# Reading a nanobody's interface with a LytTR family regulator

The surface this nanobody covers brings together the target's N-terminal residues, a middle loop, a short helix and the C-terminal tail. The target is a LytTR family transcriptional regulator from Chitinophaga, or possibly one domain of it. Nothing here has been measured: every structure and outcome comes from computational prediction.

Target sequence: MYEHILDKPILLPHKGNIYKPVILRDIIYAKVDGAYIVIKYVNGSTVPFELSMSRLQEMLPPTHFCRISRNYLVSITHIDFLEKNNHTITISKESLPLSENFRKEFYARYLLPV

Starting nanobody: QVQLVESGGGLVQAGGSLRLSCAASGYTSSIYQMGWFRQAPGKEREGVAAMFLAGGNTLYADSVKGRFTISRDKGKNTVYLQMDSLKPEDTATYYCAALVAPGGGLPEKHWGQGTQVTVSS

The two are predicted to dock like this:
Amino acid sequence: MYEHILDKPILLPHKGNIYKPVILRDIIYAKVDGAYIVIKYVNGSTVPFELSMSRLQEMLPPTHFCRISRNYLVSITHIDFLEKNNHTITISKESLPLSENFRKEFYARYLLPV
Amino acid sequence: QVQLVESGGGLVQAGGSLRLSCAASGYTSSIYQMGWFRQAPGKEREGVAAMFLAGGNTLYADSVKGRFTISRDKGKNTVYLQMDSLKPEDTATYYCAALVAPGGGLPEKHWGQGTQVTVSS
């Protein structure tokens, strides 16, 4: 069941009435950029989408995607390093802060205590 | 309900190897991580190894990195812990654990009954 959850595509509003399919396994993270959400893919490309972070979060499986701050939602399975003492997540060669208000829910996604 | 059953524990000499198995049954469609914890007498239960069932990403406690390997059969609800280069300090009851997706709340941990691993010098 959950082992295939990342293989499913979803349709996201890109621009106007244009929708783009996105395979969940290909998502590294989503970042707020003004009125848009910019999704970074495993192939290194970024694509803007016309939806809110809250709406995107509702469409993604909460077991594998989690907000780490006001501006970032990350794919947990693509995280390279988690530095507990400085609350830093390394993902796709980028260092992102895990903001205090998001730490409890983030760590709850992991079986092993961090 | 999720049920977890461990097997493969036993007595082994230091430097030896054991392979633990954990079979999940029942409401297994809600499981998204499986792993292993251990508890020695007088100590708190500690995490050993875990993996995401989707993607296959693994995590290990520092004390077992390079010696223990978590794995699974694709499409099955069975995980394994290969334990190599065992030390007396690895002596503990080993528990299989699963992290299940809640319908709208925080993830829940489910535990097996435990299997004893004893490493003699």

Numbering runs sequentially along each chain, without an antibody numbering scheme. Every mutation is in the binder, and each mutant is built on and compared with the incumbent, the best design so far.

## CDR1, CDR2 and the target's N-terminal end

Claim: the mutant with L to E at position 53 and the starting design are predicted to bind about equally. True or false?

Result: False; the mutant is predicted to bind worse. In CDR2, L53 only grazes target E3, and the glutamate grazes target Y2 and H64 instead. Binder Y32 loses its packing against Y2 and H64, and binder N57 its packing against target T77. A charge at this edge may unsettle neighbouring contacts.

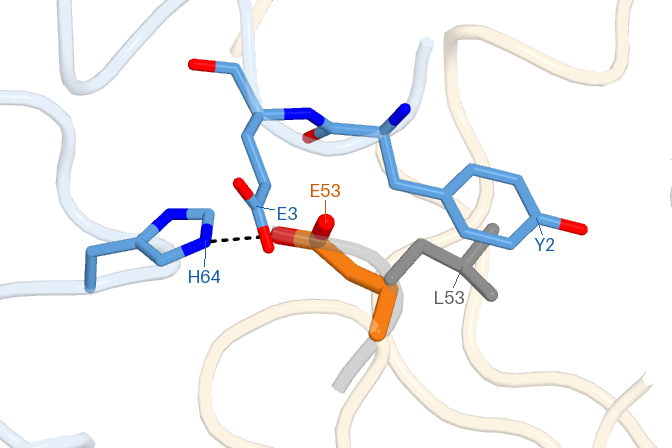
L to E at position 53 near target Y2, E3 and H64, with the old side chain gray, the new one orange and target residues blue. In every panel, a dashed line is a polar contact in that particular model; a bond that most other predictions lack is treated as absent in the text.

If the binder carries I to L at position 31 and G to A at position 55, does its predicted binding get stronger?

Result: Yes, and this mutant becomes the incumbent. Position 31 in CDR1 brushes target Y2 either way. In CDR2, G55 hardly reaches target R25, whereas alanine packs against target T77, although binder A101 loses its contact with Y2. The added methyl group is a plausible contributor, but neither mutation is tested alone.

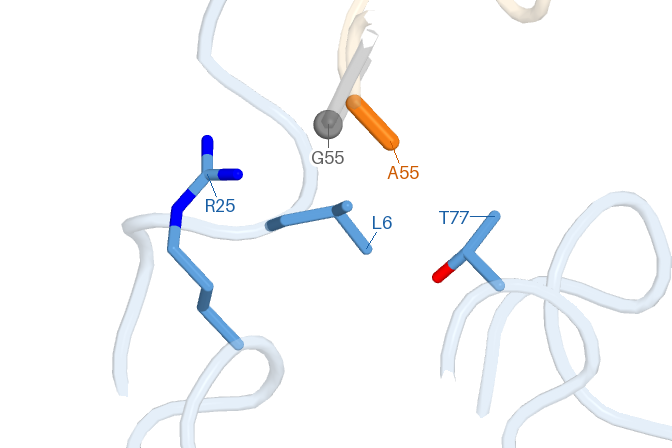
G to A at position 55, with target L6, R25 and T77.

## Around target T77, Y110 and L111

What is your best estimate: does A to R at position 55, with K to V at position 109, strengthen, weaken or preserve binding?

Result: It weakens binding greatly, by this estimate. In the incumbent, A55 rests on target T77, and K109 in CDR3 packs against target L111 and hydrogen-bonds to its backbone. The mutant cannot be placed reliably on the target. Arginine may be too bulky, and valine has no side-chain donor for that bond; either could matter.

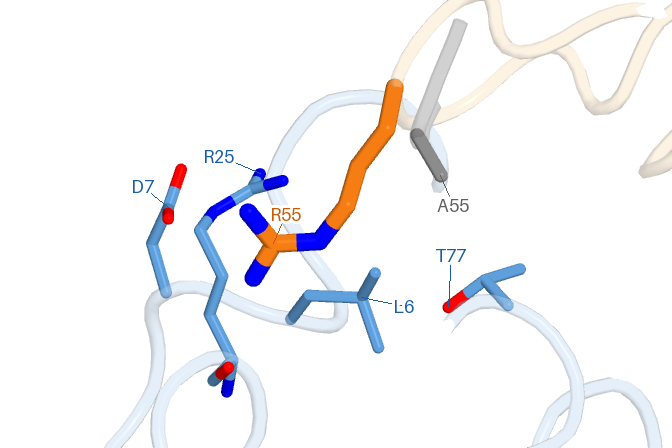
A to R at position 55, overlaid on the incumbent's pose, with target L6, D7, R25 and T77.

Would swapping the incumbent for the mutant with L to K at position 99 improve our hit?

Result: Yes, a predicted improvement, and K99 is carried forward. Like leucine, this CDR3 lysine packs against target Y110 and L111, while binder K109 loses its hydrogen bond to the L111 backbone. These contacts do not explain the gain. Possibly lysine's carbon chain preserves the packing while its charged tip suits the polar backbone nearby.

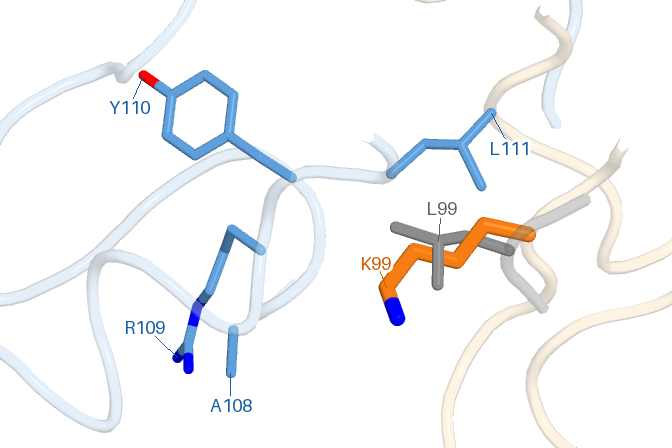
L to K at position 99, with target A108, R109, Y110 and L111.

Is the mutant with F to N at position 52 worth pursuing for binding?

Result: No, it is predicted to bind far worse. F52 in CDR2 lies against target I76, T77 and Y110, bridging the short helix and the tail. With asparagine, no dependable binding pose emerges. A small polar amide is probably a poor substitute for a broad nonpolar ring.

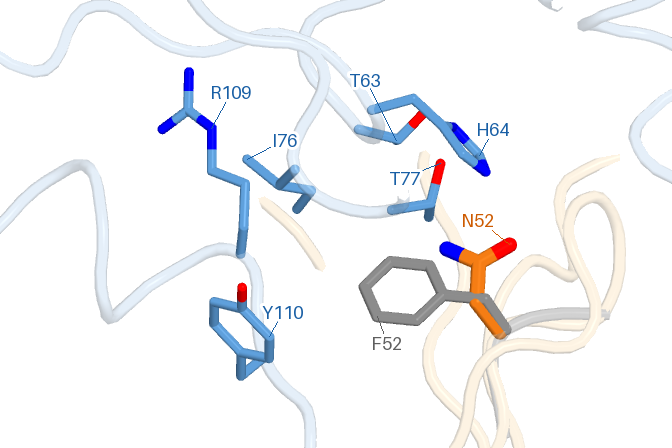
F to N at position 52, overlaid on the incumbent's pose, with target I76, T77 and Y110.

Claim: the mutant with K to E at position 109 and the incumbent are predicted to bind about equally. True or false?

Result: False; predicted binding is weaker. Both side chains pack against target L111, so the contacts leave the loss unexplained. The reversed charge or the shorter reach may play a part.

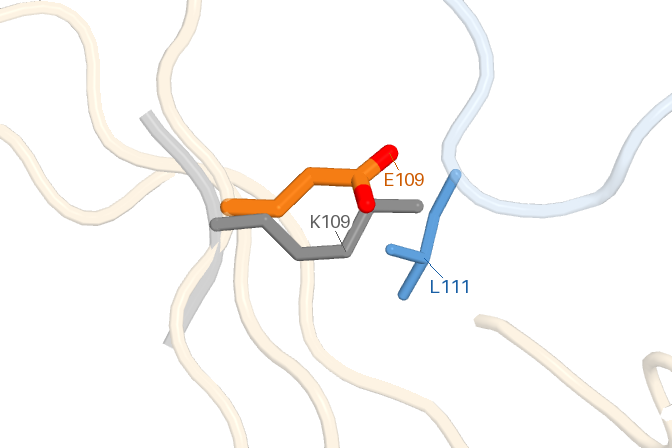
K to E at position 109, with target L111.

## The edges near target Y2 and D80

If the binder carries S to H at position 29 and N to R at position 57, is it expected to bind more strongly?

Result: Yes, and both mutations enter the incumbent. Position 29 in CDR1 only skims target M1 and Y2, before and after. In CDR2, N57 packs on target T77 and hydrogen-bonds to its backbone; arginine keeps those contacts and also bonds to the backbone of target I79 and D80. Its long side chain, rich in donors, likely suits this stretch, though the pair does not isolate its effect.

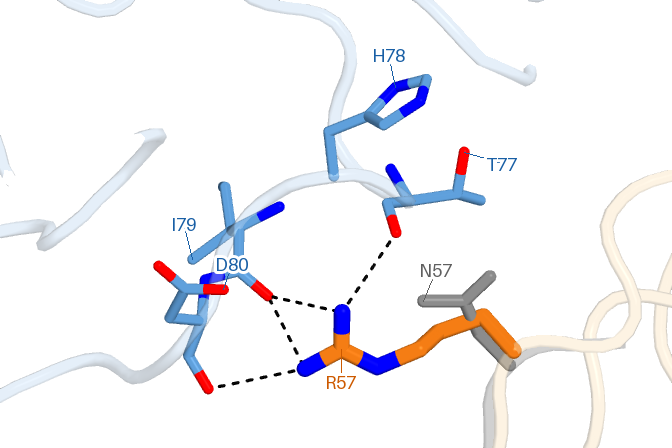
N to R at position 57, with target T77, H78, I79 and D80.

By your estimate, does S to I at position 30, with L to V at position 59, strengthen, weaken or preserve binding?

Result: It weakens predicted binding sharply. Position 30 in CDR1 packs against target Y2 with either side chain. Beside CDR2, L59 contacts target Y110, but the shorter valine contacts target L112 instead. Leaving Y110 may be costly, although the bulkier isoleucine could share the blame.

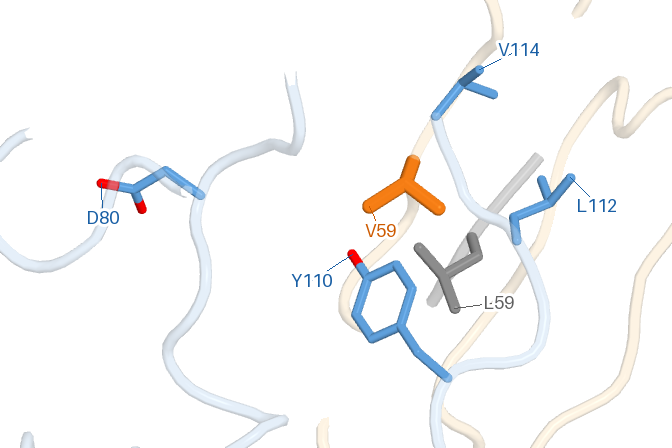
L to V at position 59, with target D80, Y110, L112 and V114.

Would replacing the incumbent with the mutant carrying T to L at position 28 and Y to L at position 32 improve our hit?

Result: No, a large predicted setback. Within CDR1, T28 scarcely meets target M1, but Y32 packs against target Y2, T63 and H64 and hydrogen-bonds to the backbone of target R109. The mutant's placement is uncertain. Leucine lacks tyrosine's ring and hydroxyl, making position 32 the likelier, though unproven, cause.

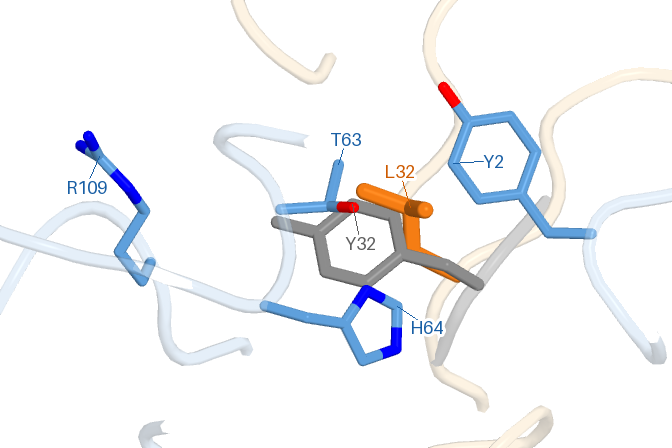
Y to L at position 32, overlaid on the incumbent's pose, with target Y2, T63, H64 and R109.

## Beside target L111 and L6

Is the mutant with A to Q at position 97 worth pursuing for binding?

Result: No, its modelled binding is much worse. A97, at the base of CDR3, packs against target L111, as do binder Q33, F37 and A50. Glutamine yields no trustworthy pose. This crowded, largely nonpolar spot probably cannot accommodate a longer polar side chain.

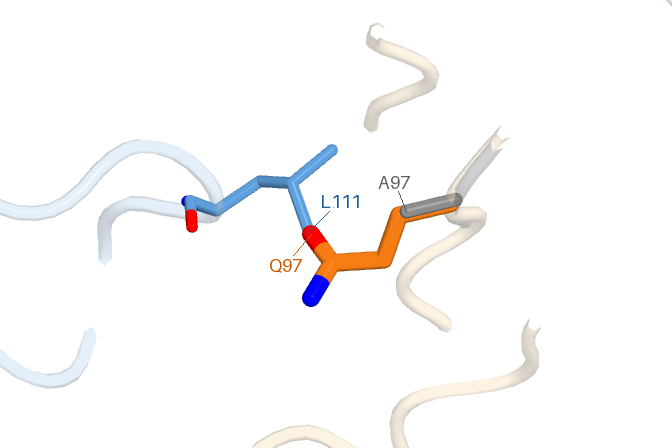
A to Q at position 97, overlaid on the incumbent's pose, with target L111.

Claim: the mutant with A to L at position 54 and A to S at position 97 is predicted to bind about as well as the incumbent. True or false?

Result: False; it is predicted to bind far worse. A54 in CDR2 nestles against target E3 and L6, its backbone hydrogen-bonding to target R25, while A97 meets target L111. The mutant has no well-defined position on the target. Leucine might crowd the first site, or serine's hydroxyl might be unwelcome at the second.

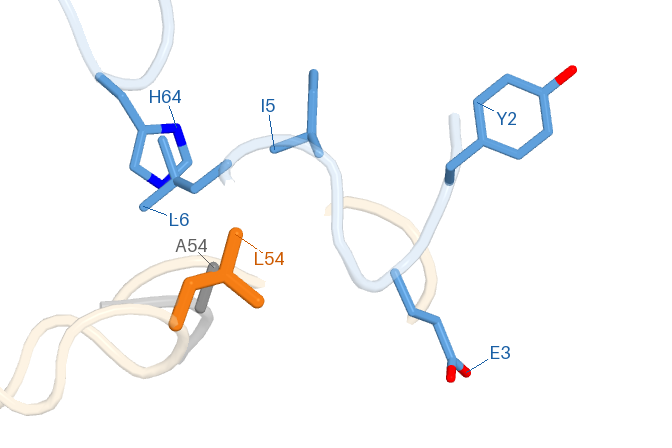
A to L at position 54, with target Y2, E3, I5, L6 and H64.

## The target's stretch from I76 to D80

If the binder carries F to V at position 52 and P to M at position 102, does its predicted binding get stronger?

Result: No, it weakens greatly instead. F52 covers target I76, T77 and Y110, whereas P102 in CDR3 makes only glancing contact with target T63. The mutant gives no reliable complex. Valine may be too small for the ring's place, and removing proline could also loosen CDR3.

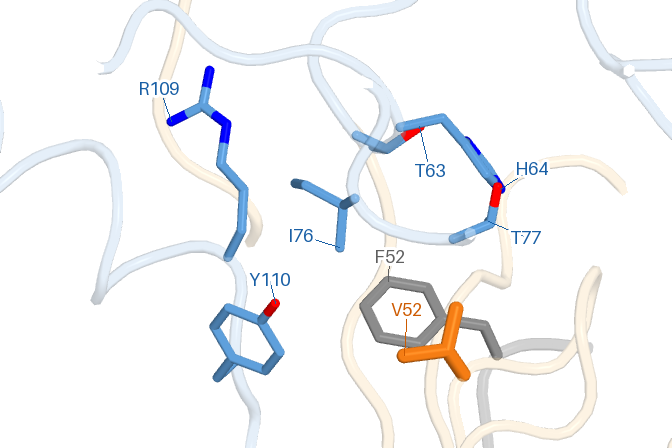
F to V at position 52, with target I76, T77 and Y110.

What is your estimate for R to S at position 57: is binding strengthened, weakened or preserved?

Result: Much weakened, by this estimate. R57 packs on target T77 and bonds to the backbone of T77, I79 and D80; serine retains only a faint contact with T77. This lone mutation shows that the incumbent depends on position 57, probably because a long donor can reach backbone that serine cannot.

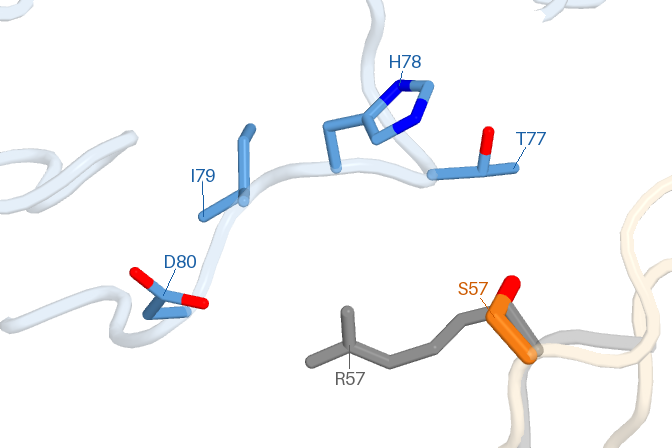
R to S at position 57, with target T77, H78, I79 and D80.

Would trading the incumbent for the mutant with F to R at position 52 and A to P at position 55 improve our hit?

Result: No, the prediction is a major setback. Both original residues pack against target T77, with F52 also covering target I76 and Y110. The mutant's binding position is unresolved. Arginine brings charge to a mostly nonpolar patch and proline may distort CDR2, but their effects cannot be separated.

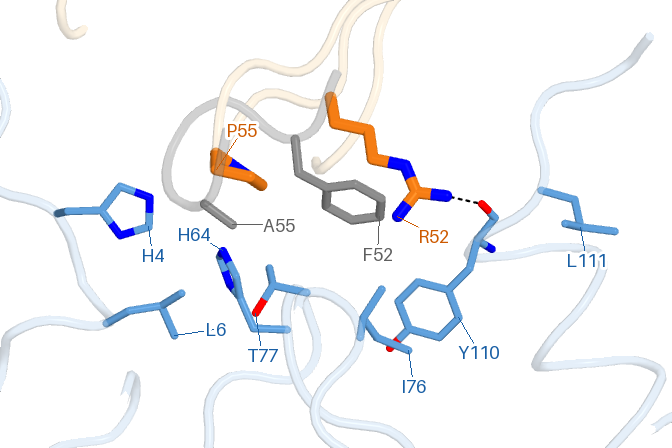
F to R at position 52 and A to P at position 55, with target L6, I76, T77 and Y110.

## The target's middle loop and tail

Is the mutant with Y to T at position 32 and K to I at position 99 worth pursuing for binding?

Result: No, it is expected to bind far worse. Threonine keeps Y32's contacts with target T63 and H64 but loses target Y2 and the bond to target R109. In the current incumbent, K99 bonds to the backbone of target A108 and packs along R109, Y110 and L111; isoleucine retains only L111. Binder A101 gains contact with T63, but binder Q33 and R57 stop packing on Y110 and T77, respectively. Both replacements seem too short, though neither is isolated.

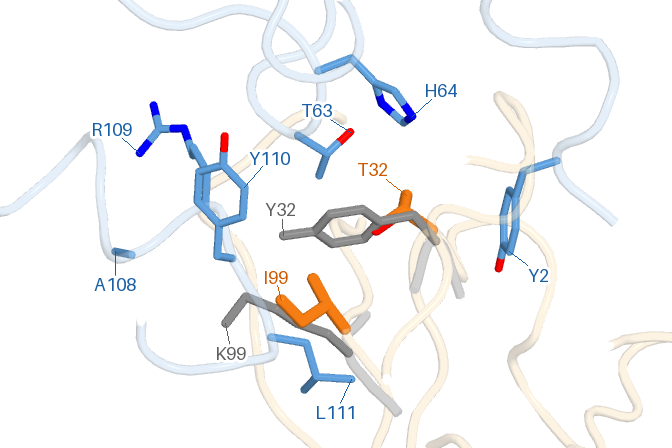
Y to T at position 32 and K to I at position 99, with target Y2, T63, H64 and A108 to L111.

Claim: the mutant with Y to Q at position 32 and A to I at position 50 matches the incumbent in predicted binding. True or false?

Result: False; predicted binding is much weaker. Y32 links target Y2, T63, H64 and R109, and A50 in CDR2 sits against target L111 and L112. No convincing pose is found for the mutant. Glutamine can hydrogen-bond but lacks a ring, and isoleucine may crowd the tail; either or both could be responsible.

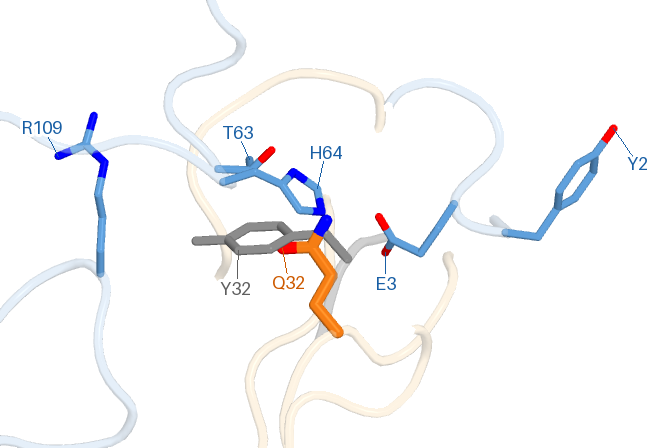
Y to Q at position 32, with target Y2, T63, H64 and R109.

If the binder carries F to L at position 52, does its modelled binding get stronger?

Result: No, it becomes far weaker. F52 packs across target I76, T77 and Y110, and with leucine the complex cannot be modelled with confidence. Since this single mutation preserves nonpolar character, the ring's size and flat shape appear to matter too, consistent with the other replacements here.

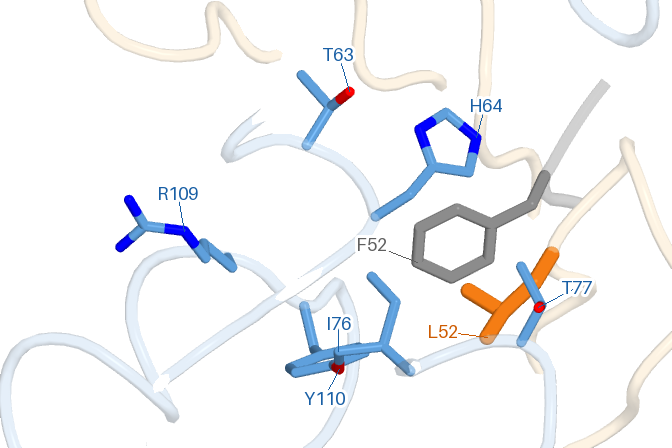
F to L at position 52, with target I76, T77 and Y110.

Would you estimate that K to F at position 109 strengthens, weakens or preserves binding?

Result: It weakens binding greatly, by this estimate. Phenylalanine packs against target L111 just as lysine does, so the contacts offer no explanation. Taken with the glutamate mutant, this suggests that lysine's positive charge or slender shape matters beyond simply touching L111.

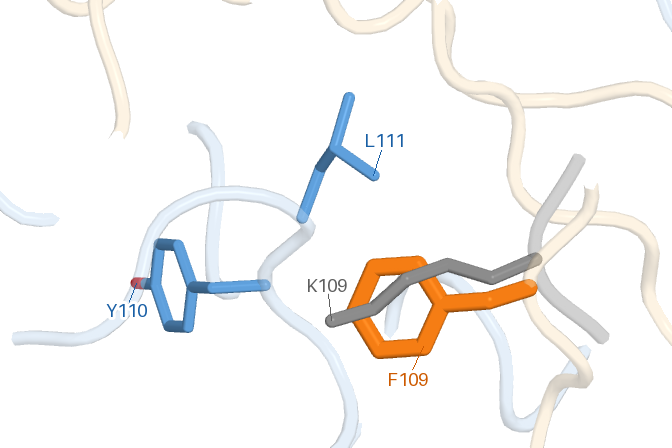
K to F at position 109, with target Y110 and L111.

## The whole interface

The best design is the last incumbent, carrying H29, L31, A55, R57 and K99. It is predicted to bind far better than the starting nanobody, and its interface is modelled with confidence.

Final nanobody: QVQLVESGGGLVQAGGSLRLSCAASGYTHSLYQMGWFRQAPGKEREGVAAMFLAAGRTLYADSVKGRFTISRDKGKNTVYLQMDSLKPEDTATYYCAAKVAPGGGLPEKHWGQGTQVTVSS

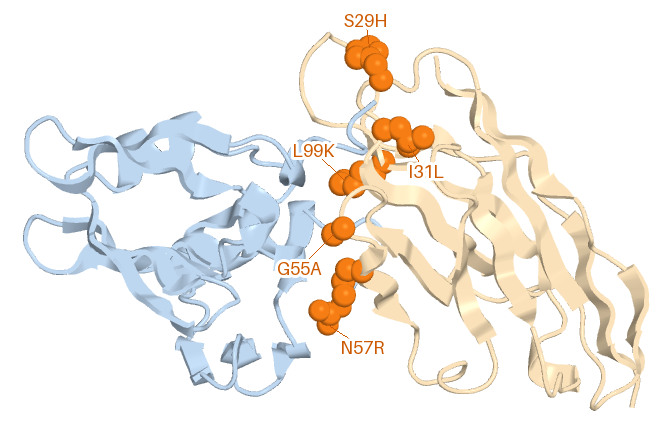
The whole final complex, with the target pale blue, the binder pale orange and side chains that differ from the start as orange spheres.

Along the target's tail, the predictions favor a close fit around L111, supplied by binder Q33, F37, A50 and A97, with Q33 also bonding to the backbone. They favor a small nonpolar residue at 97 and lysine at 99 and 109.

At the short helix, they favor phenylalanine at binder position 52, spanning target I76, T77 and Y110, and arginine at 57, reaching the backbone from T77 to D80. Binder Y32 against the middle loop, L59 against Y110 and the alanines at 50, 54 and 55 also look worth keeping, though that evidence comes from paired mutations. Binder R72 forms a salt bridge with target E3, but its importance is untested.

The predictions argue against giving up the ring at binder position 52, shortening 57 to serine, placing glutamine at 97, introducing glutamate at 53 or 109, or putting phenylalanine at 109. Overall, they favor aromatic rings on the broad patches, small side chains in tight spots and long hydrogen-bond donors beside the target's exposed backbone.